Scientist: The target is an HTH arsR-type domain-containing protein: MTTATPAAGSRDLPHPVREDIRLEAVLHALSDPMRLQIVRELAAERTELTCSQFVLPVTKSTSTHHFRVLREAGVIRQCYRGTAKMNGLRRDDLDDLFPGLLDALLAAAARQAARLGG

The starting nanobody, numbered sequentially along its chain, is: QLQLQESGPGLVKPSETLSLTCTVSGGSVDNELYYWGWIRQPPGKGLEWIGHINHLGNSRYNPSLENRVTISVDTSKNQFSLKLSSVTAADTAVYYCARGHWLGTGASFLSGGYRGQGTLVTVSS

Predicted structure:
Amino acid sequence: MTTATPAAGSRDLPHPVREDIRLEAVLHALSDPMRLQIVRELAAERTELTCSQFVLPVTKSTSTHHFRVLREAGVIRQCYRGTAKMNGLRRDDLDDLFPGLLDALLAAAARQAARLGG
Amino acid sequence: QLQLQESGPGLVKPSETLSLTCTVSGGSVDNELYYWGWIRQPPGKGLEWIGHINHLGNSRYNPSLENRVTISVDTSKNQFSLKLSSVTAADTAVYYCARGHWLGTGASFLSGGYRGQGTLVTVSS
């Protein structure tokens, strides 16, 4: 017997379960400057953001691709809250699977942004 | 070389909309490396980031203001603008326009870089 109808997120987006998240997939997802910036902004806000709350130098359709890559790698969680699609960092999962990785990467990214941004 | 110049009324009545324009010279707002922002400094207080926008019209606002703020870009005039609705005395401040690198965050506008001279806007009856 199946359970009751799903609540919010009835248009569920595929996410890997924690146990299926691979280090190499996470590293690949983060090897793009747009995706790295998305993660930096999510970490700085410490909350969920809609896709439109990111100011990236690419089109909306290109941004949508980047969010999908991050979601399918297990770096972010996407869910609907009403009609808004929210993005959040899967920090607890990433910290459990790969202790210290995210913090080191964010520190390195911040140093790079300071150097390249002048 | 790059210059940013704020313009707009210096006095706004409570409940009305504060409207400012930043004219960019010595550079182009249609440049993918940068985003264009507004910051303000109320009397006796620190700098506060209001929001920013890039050449494509993608924008982000300070959550404390986002229901009242709109930033727009006009690449044909090499300008960007700020509208802040429903103002109160708390919105009295020196307003600055600024340029930031797209890799920055809202806070990076506060740490320096290219900034206009600033314009005082007073909200008063």

Colleague: All structures here are computed models, and the effects on binding are predicted from them, not measured.

Scientist: The binder's Asn58 rests against target Val55 and hydrogen-bonds to the backbone of target Leu56. What does N58F do to the strength of the complex?

Colleague: It is predicted to weaken it, and no reliable pose emerges. Phenylalanine's side chain cannot make that hydrogen bond, which may explain the loss.

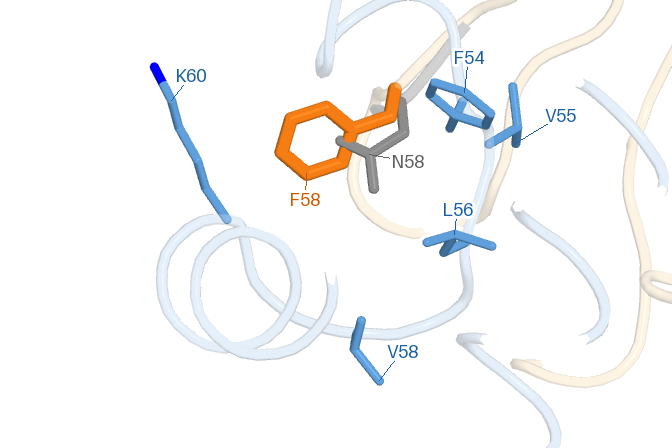
N58F is overlaid on the earlier pose, with the old side chain gray, the new one orange and target residues, including Val55 and Leu56, blue. Throughout, dashed lines are the polar contacts of just the one model drawn; a bond that most other predictions lack is treated as absent in the text.

Scientist: The binder's Asn54 also meets target Val55 and bonds to the target's Leu56 backbone. What consequence does N54T have for binding?

Colleague: Predicted binding becomes weaker. The new contacts are uncertain, but threonine, though polar, may be too short to reach that backbone.

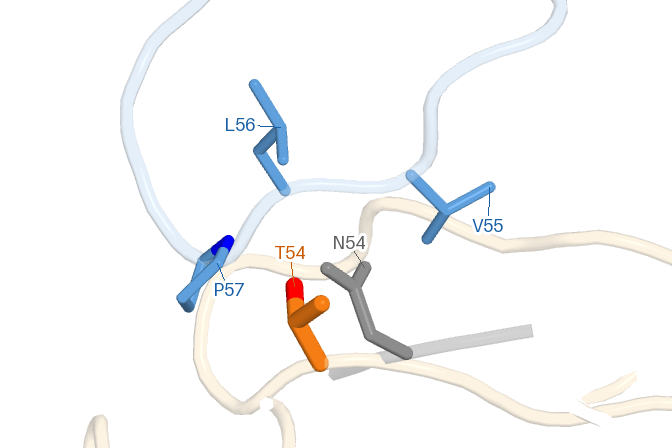
N54T is shown beside target Val55, Leu56 and Pro57.

Scientist: Could N58K, replacing the other asparagine on target Val55 and Leu56, cost the binder some grip?

Colleague: Yes, the modelled grip loosens, with no dependable pose. Like phenylalanine, lysine probably cannot stand in for a compact amide bonded to the backbone.

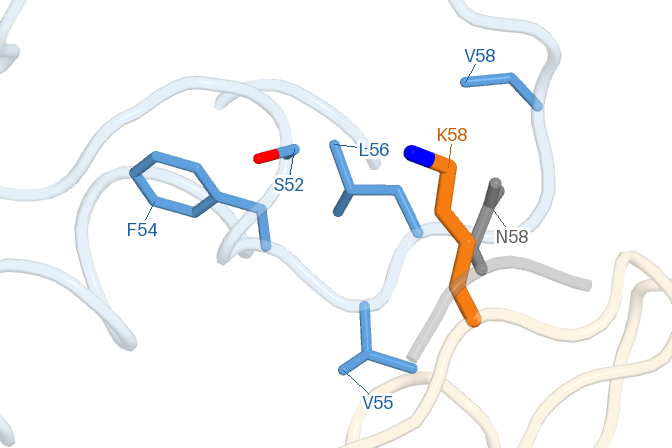
N58K is shown near target Val55, Leu56 and Val58.

Scientist: The binder's Arg60 forms salt bridges with target Glu41 and Glu45, and leans on the latter. What does R60Y do to the complex?

Colleague: It weakens it in the prediction, so the start remains the working design. Tyrosine's placement is unclear, but losing a positive charge beside two glutamates is a likely cost.

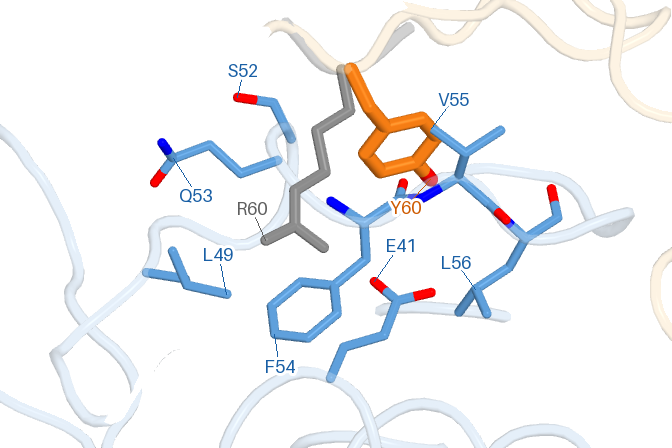
R60Y is overlaid on the earlier pose near target Glu41, Gln53 and Val55.

Scientist: The binder's His55 lies against target Pro57. How does H55F affect binding?

Colleague: Predicted binding becomes stronger, and H55F enters the working design. Phenylalanine keeps the proline contact, while the binder's Trp102 gains a backbone hydrogen bond to target Gln37. A nonpolar aromatic face probably suits proline's hydrocarbon ring better.

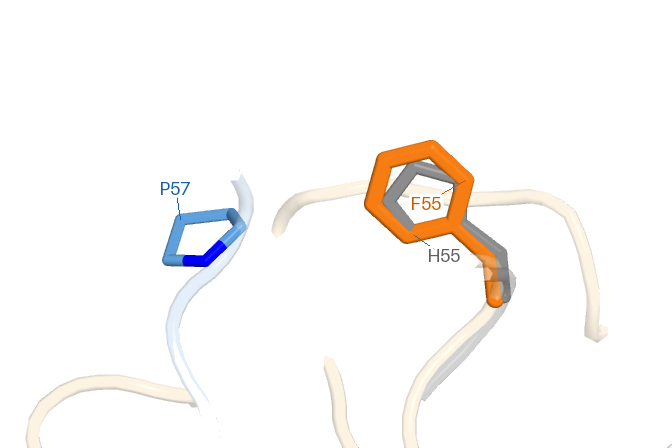
H55F is shown against target Pro57.

Scientist: The binder's His101 touches target Gly117, while its Trp102 covers target Pro33, Met34, Gln37 and Pro57. Could H101Q with W102H loosen the grip?

Colleague: Yes, the predicted grip loosens greatly, and the pose is unresolved. Shrinking the broad tryptophan ring could sacrifice packing, but the two mutations' effects cannot be separated.

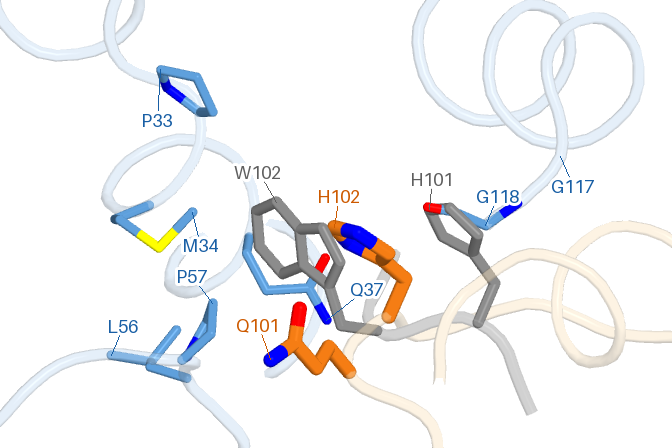
H101Q and W102H are shown with target Pro33, Met34, Gln37, Pro57 and Gly117.

Scientist: The binder's Ser59 only grazes target Ser52 and Val55. What does S59Y do to the strength of the complex?

Colleague: It is predicted to strengthen it, and is carried forward. Tyrosine brushes the same residues plus target Gln53. A larger side chain with a polar group may suit this edge, though such light contacts explain little.

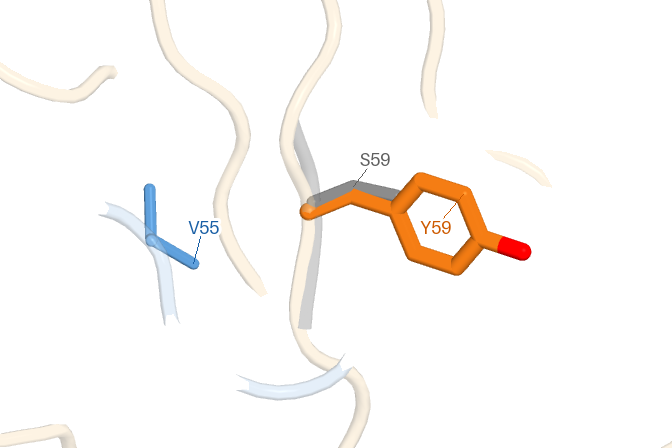
S59Y is shown beside target Val55.

Scientist: The binder's own Leu56 sits against target Pro57 and Val58. What follows for binding from L56I?

Colleague: Computed binding becomes weaker. Isoleucine keeps target Val58 but loses Pro57, perhaps because branching nearer the backbone changes its reach.

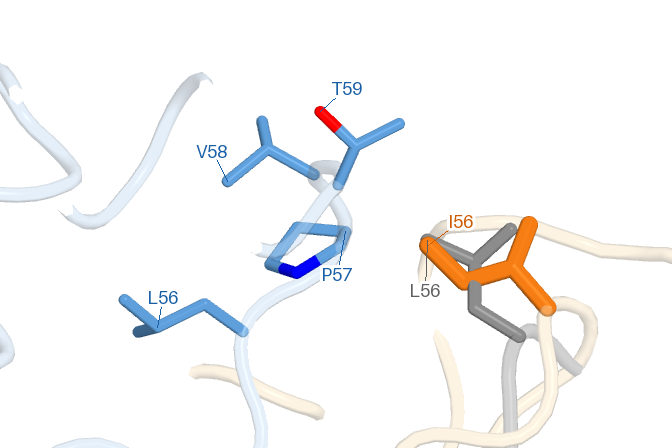
The binder's L56I is shown with target Leu56, Pro57, Val58 and Thr59.

Scientist: The binder's Tyr59 skims target Ser52, Gln53 and Val55. Could Y59L cost some grip?

Colleague: Yes, the expected grip loosens sharply. No trustworthy pose shows why, though a purely hydrophobic, branched side chain may fit this partly polar edge poorly.

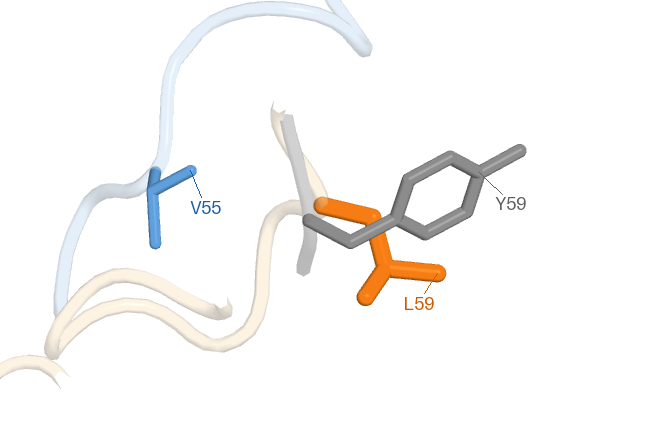
Y59L is overlaid on the earlier pose beside target Val55.

Scientist: The binder's Leu103 makes backbone hydrogen bonds to target Gln37 and Arg40 and nestles against target Ala113. What does L103I do to the complex?

Colleague: It greatly weakens the modelled complex, leaving the pose uncertain. Isoleucine's branch may crowd the main chain and disturb those bonds.

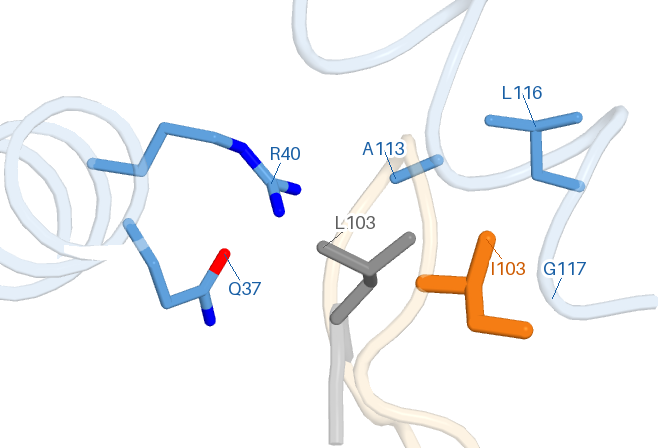
L103I is overlaid on the earlier pose among target Gln37, Arg40, Ala113 and Leu116.

Scientist: In CDR1, the binder's Tyr35 presses on target Val55. What consequence does Y35V have?

Colleague: Predicted binding becomes stronger, so the working design takes Y35V. Valine only just reaches target Val55, so added contact is not the explanation. Removing bulk might let neighbouring binder residues settle better.

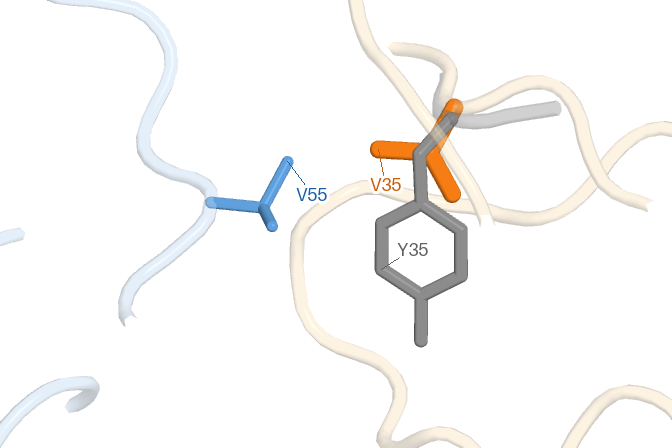
Y35V is shown next to target Val55.

Scientist: Could Y59H loosen the grip, given the binder tyrosine's light touch on target Ser52, Gln53 and Val55?

Colleague: No, the predicted grip stays about as before, and tyrosine is kept. Histidine still grazes target Ser52 and Val55, suggesting that another polar ring serves about as well.

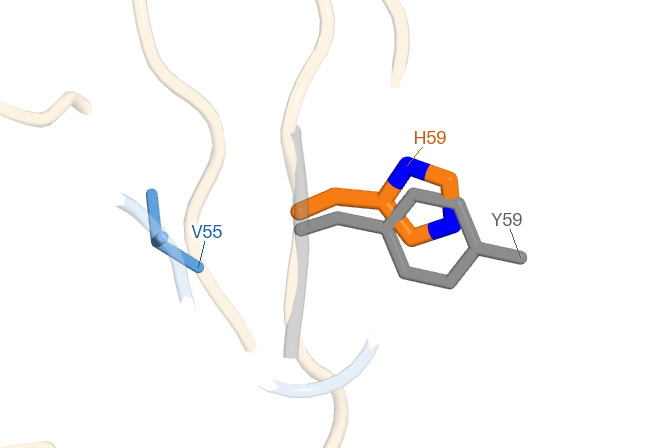
Y59H is shown near target Val55.

Scientist: The binder's Gly100 and Gly106 make no consistent contact with the target. What do G100R and G106L together do to the complex?

Colleague: They are predicted to strengthen it, and both join the working design. Arg100 lightly touches target Glu41 and Val55, and Leu106 brushes target Glu45. Meanwhile, packing is lost between binder Asn58 and target Val55, and between binder Arg60 and target Glu45. Added positive charge near a glutamate or a stiffer CDR3 could help, but neither mutation can be credited alone.

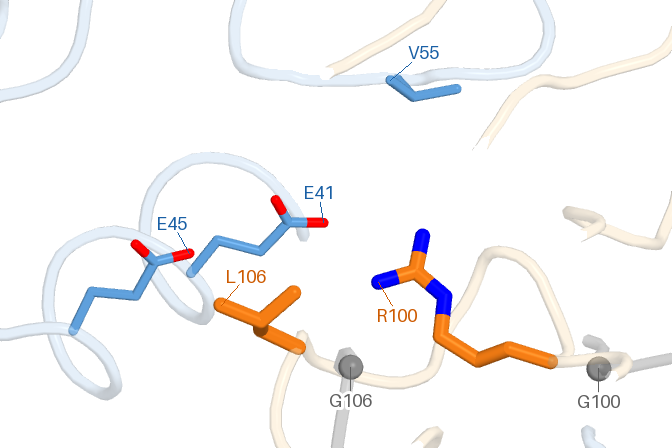
G100R and G106L are shown with target Glu41, Glu45 and Val55.

Scientist: The binder's His101 rests on target Gly117. What does H101M mean for binding?

Colleague: Computed binding becomes much weaker. Methionine still lies against that glycine, so the contacts do not explain the drop. Histidine's flat shape or polarity may matter.

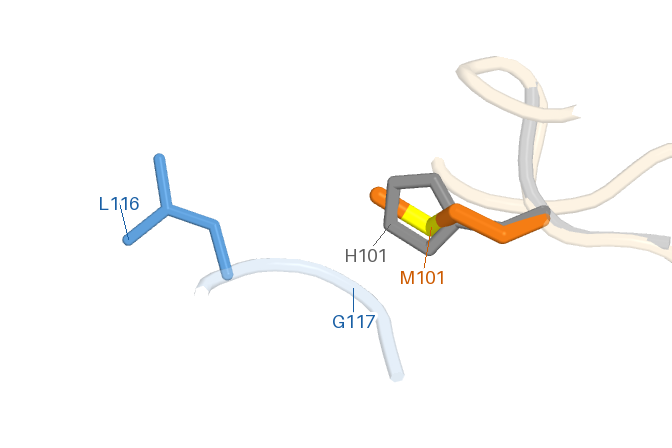
H101M is shown beside target Leu116 and Gly117.

Scientist: The binder's Trp102 now spans target Pro33, Met34, Gln37, Leu56 and Pro57. Could W102Y cost some grip?

Colleague: Yes, the modelled grip loosens. Tyrosine retains the backbone hydrogen bond to target Gln37, but its packing shrinks to target Met34 and Pro57. The smaller ring probably cannot cover the whole patch.

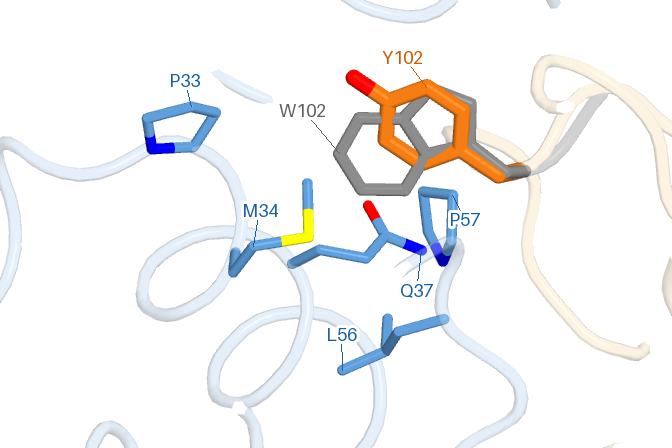
W102Y is shown among target Pro33, Met34, Gln37, Leu56 and Pro57.

Scientist: The binder's Glu32 makes only glancing contact with target Pro57. What does E32S do to the strength of the complex?

Colleague: Nothing notable is predicted, so glutamate stays. Serine touches the proline just as faintly, suggesting that this position contributes little.

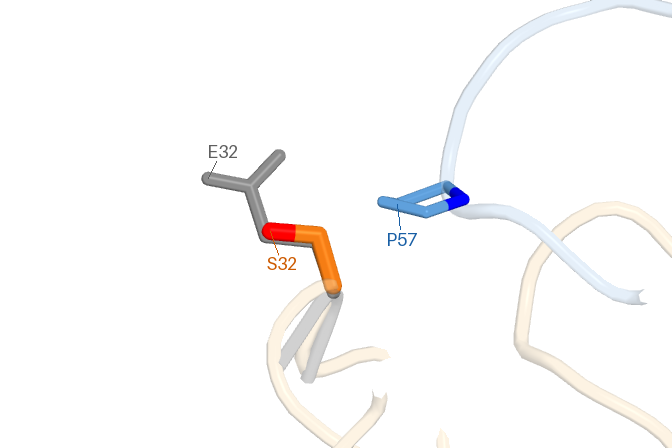
E32S is shown near target Pro57.

Scientist: The binder's Tyr59 now skims just target Ser52 and Val55. What consequence does Y59Q have for binding?

Colleague: Predicted binding is essentially unchanged, and tyrosine remains. Glutamine keeps those light contacts, although binder Leu56 leaves target Pro57 and binder Asn58 loses its bond to the target's Leu56 backbone. Position 59 seems to accept sizeable side chains with a polar group, aromatic or not.

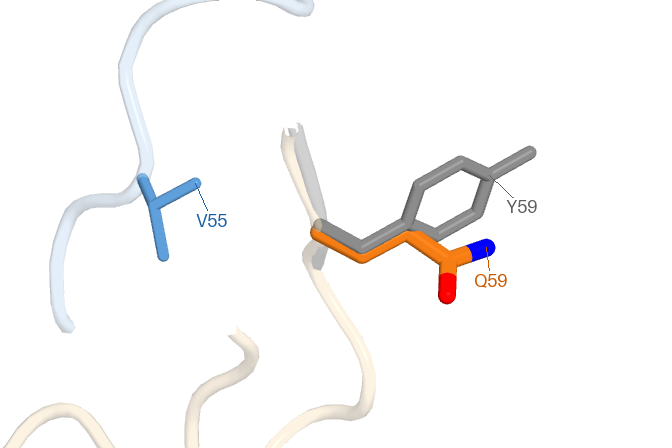
Y59Q is shown beside target Val55.

Scientist: The binder's Asn54 still touches target Val55 and bonds to the target's Leu56 backbone. Could N54F loosen the grip?

Colleague: Yes, the predicted grip loosens greatly. Phenylalanine trades those contacts for target Pro57, while binder Phe55 loses that proline and binder Leu56 loses both it and target Val58. As with threonine, the missing amide probably matters, and here bulk may also displace neighbours.

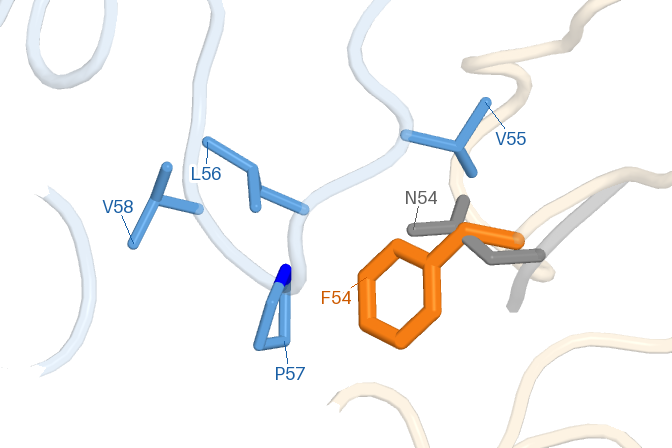
N54F is shown with target Val55, Leu56, Pro57 and Val58.

Scientist: Which design ranks best overall?

Colleague: The one carrying Y35V, H55F, S59Y, G100R and G106L. Its predicted binding is far better than the start's, and its interface is modelled with confidence: QLQLQESGPGLVKPSETLSLTCTVSGGSVDNELYVWGWIRQPPGKGLEWIGHINFLGNYRYNPSLENRVTISVDTSKNQFSLKLSSVTAADTAVYYCARRHWLGTLASFLSGGYRGQGTLVTVSS

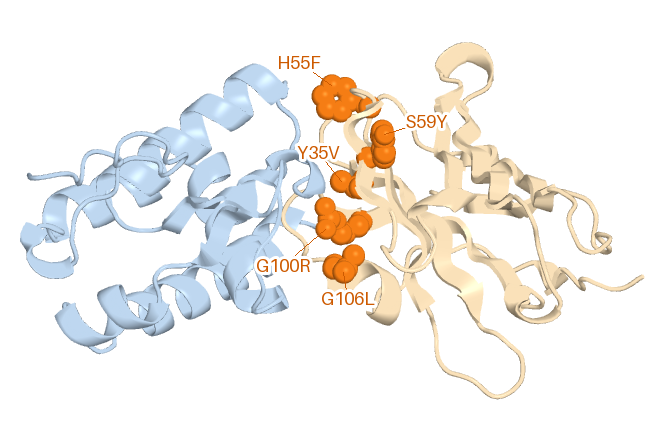
The whole final complex is shown with the target pale blue, the binder pale orange and side chains that differ from the start as orange spheres.

Scientist: What does this target want from a binder?

Colleague: The predictions favor a CDR2 that follows the target's loop from Val55 to Val58. On the binder, that means asparagines at 54 and 58 for hydrogen bonds to the target backbone, phenylalanine at 55 and leucine at 56 for nonpolar packing, and arginine at 60 to pair with target Glu45.

In CDR3, they favor His101 against target Gly117, a broad Trp102 reaching from target Pro33 and Met34 to Pro57, and Leu103 against target Ala113 and Leu116, with backbone hydrogen bonds to target Gln37 and Arg40. Around this core, the binder fares better with a small valine at 35, with tyrosine, histidine or glutamine at 59, and with Arg100 and Leu106 as a pair.

The predictions argue against replacing the binder's two bonding asparagines, removing the charge at 60, shrinking Trp102, or placing leucine at 59 or methionine at 101. Even isoleucine for leucine is disfavored at 56 and 103, so shape appears to matter alongside hydrophobicity.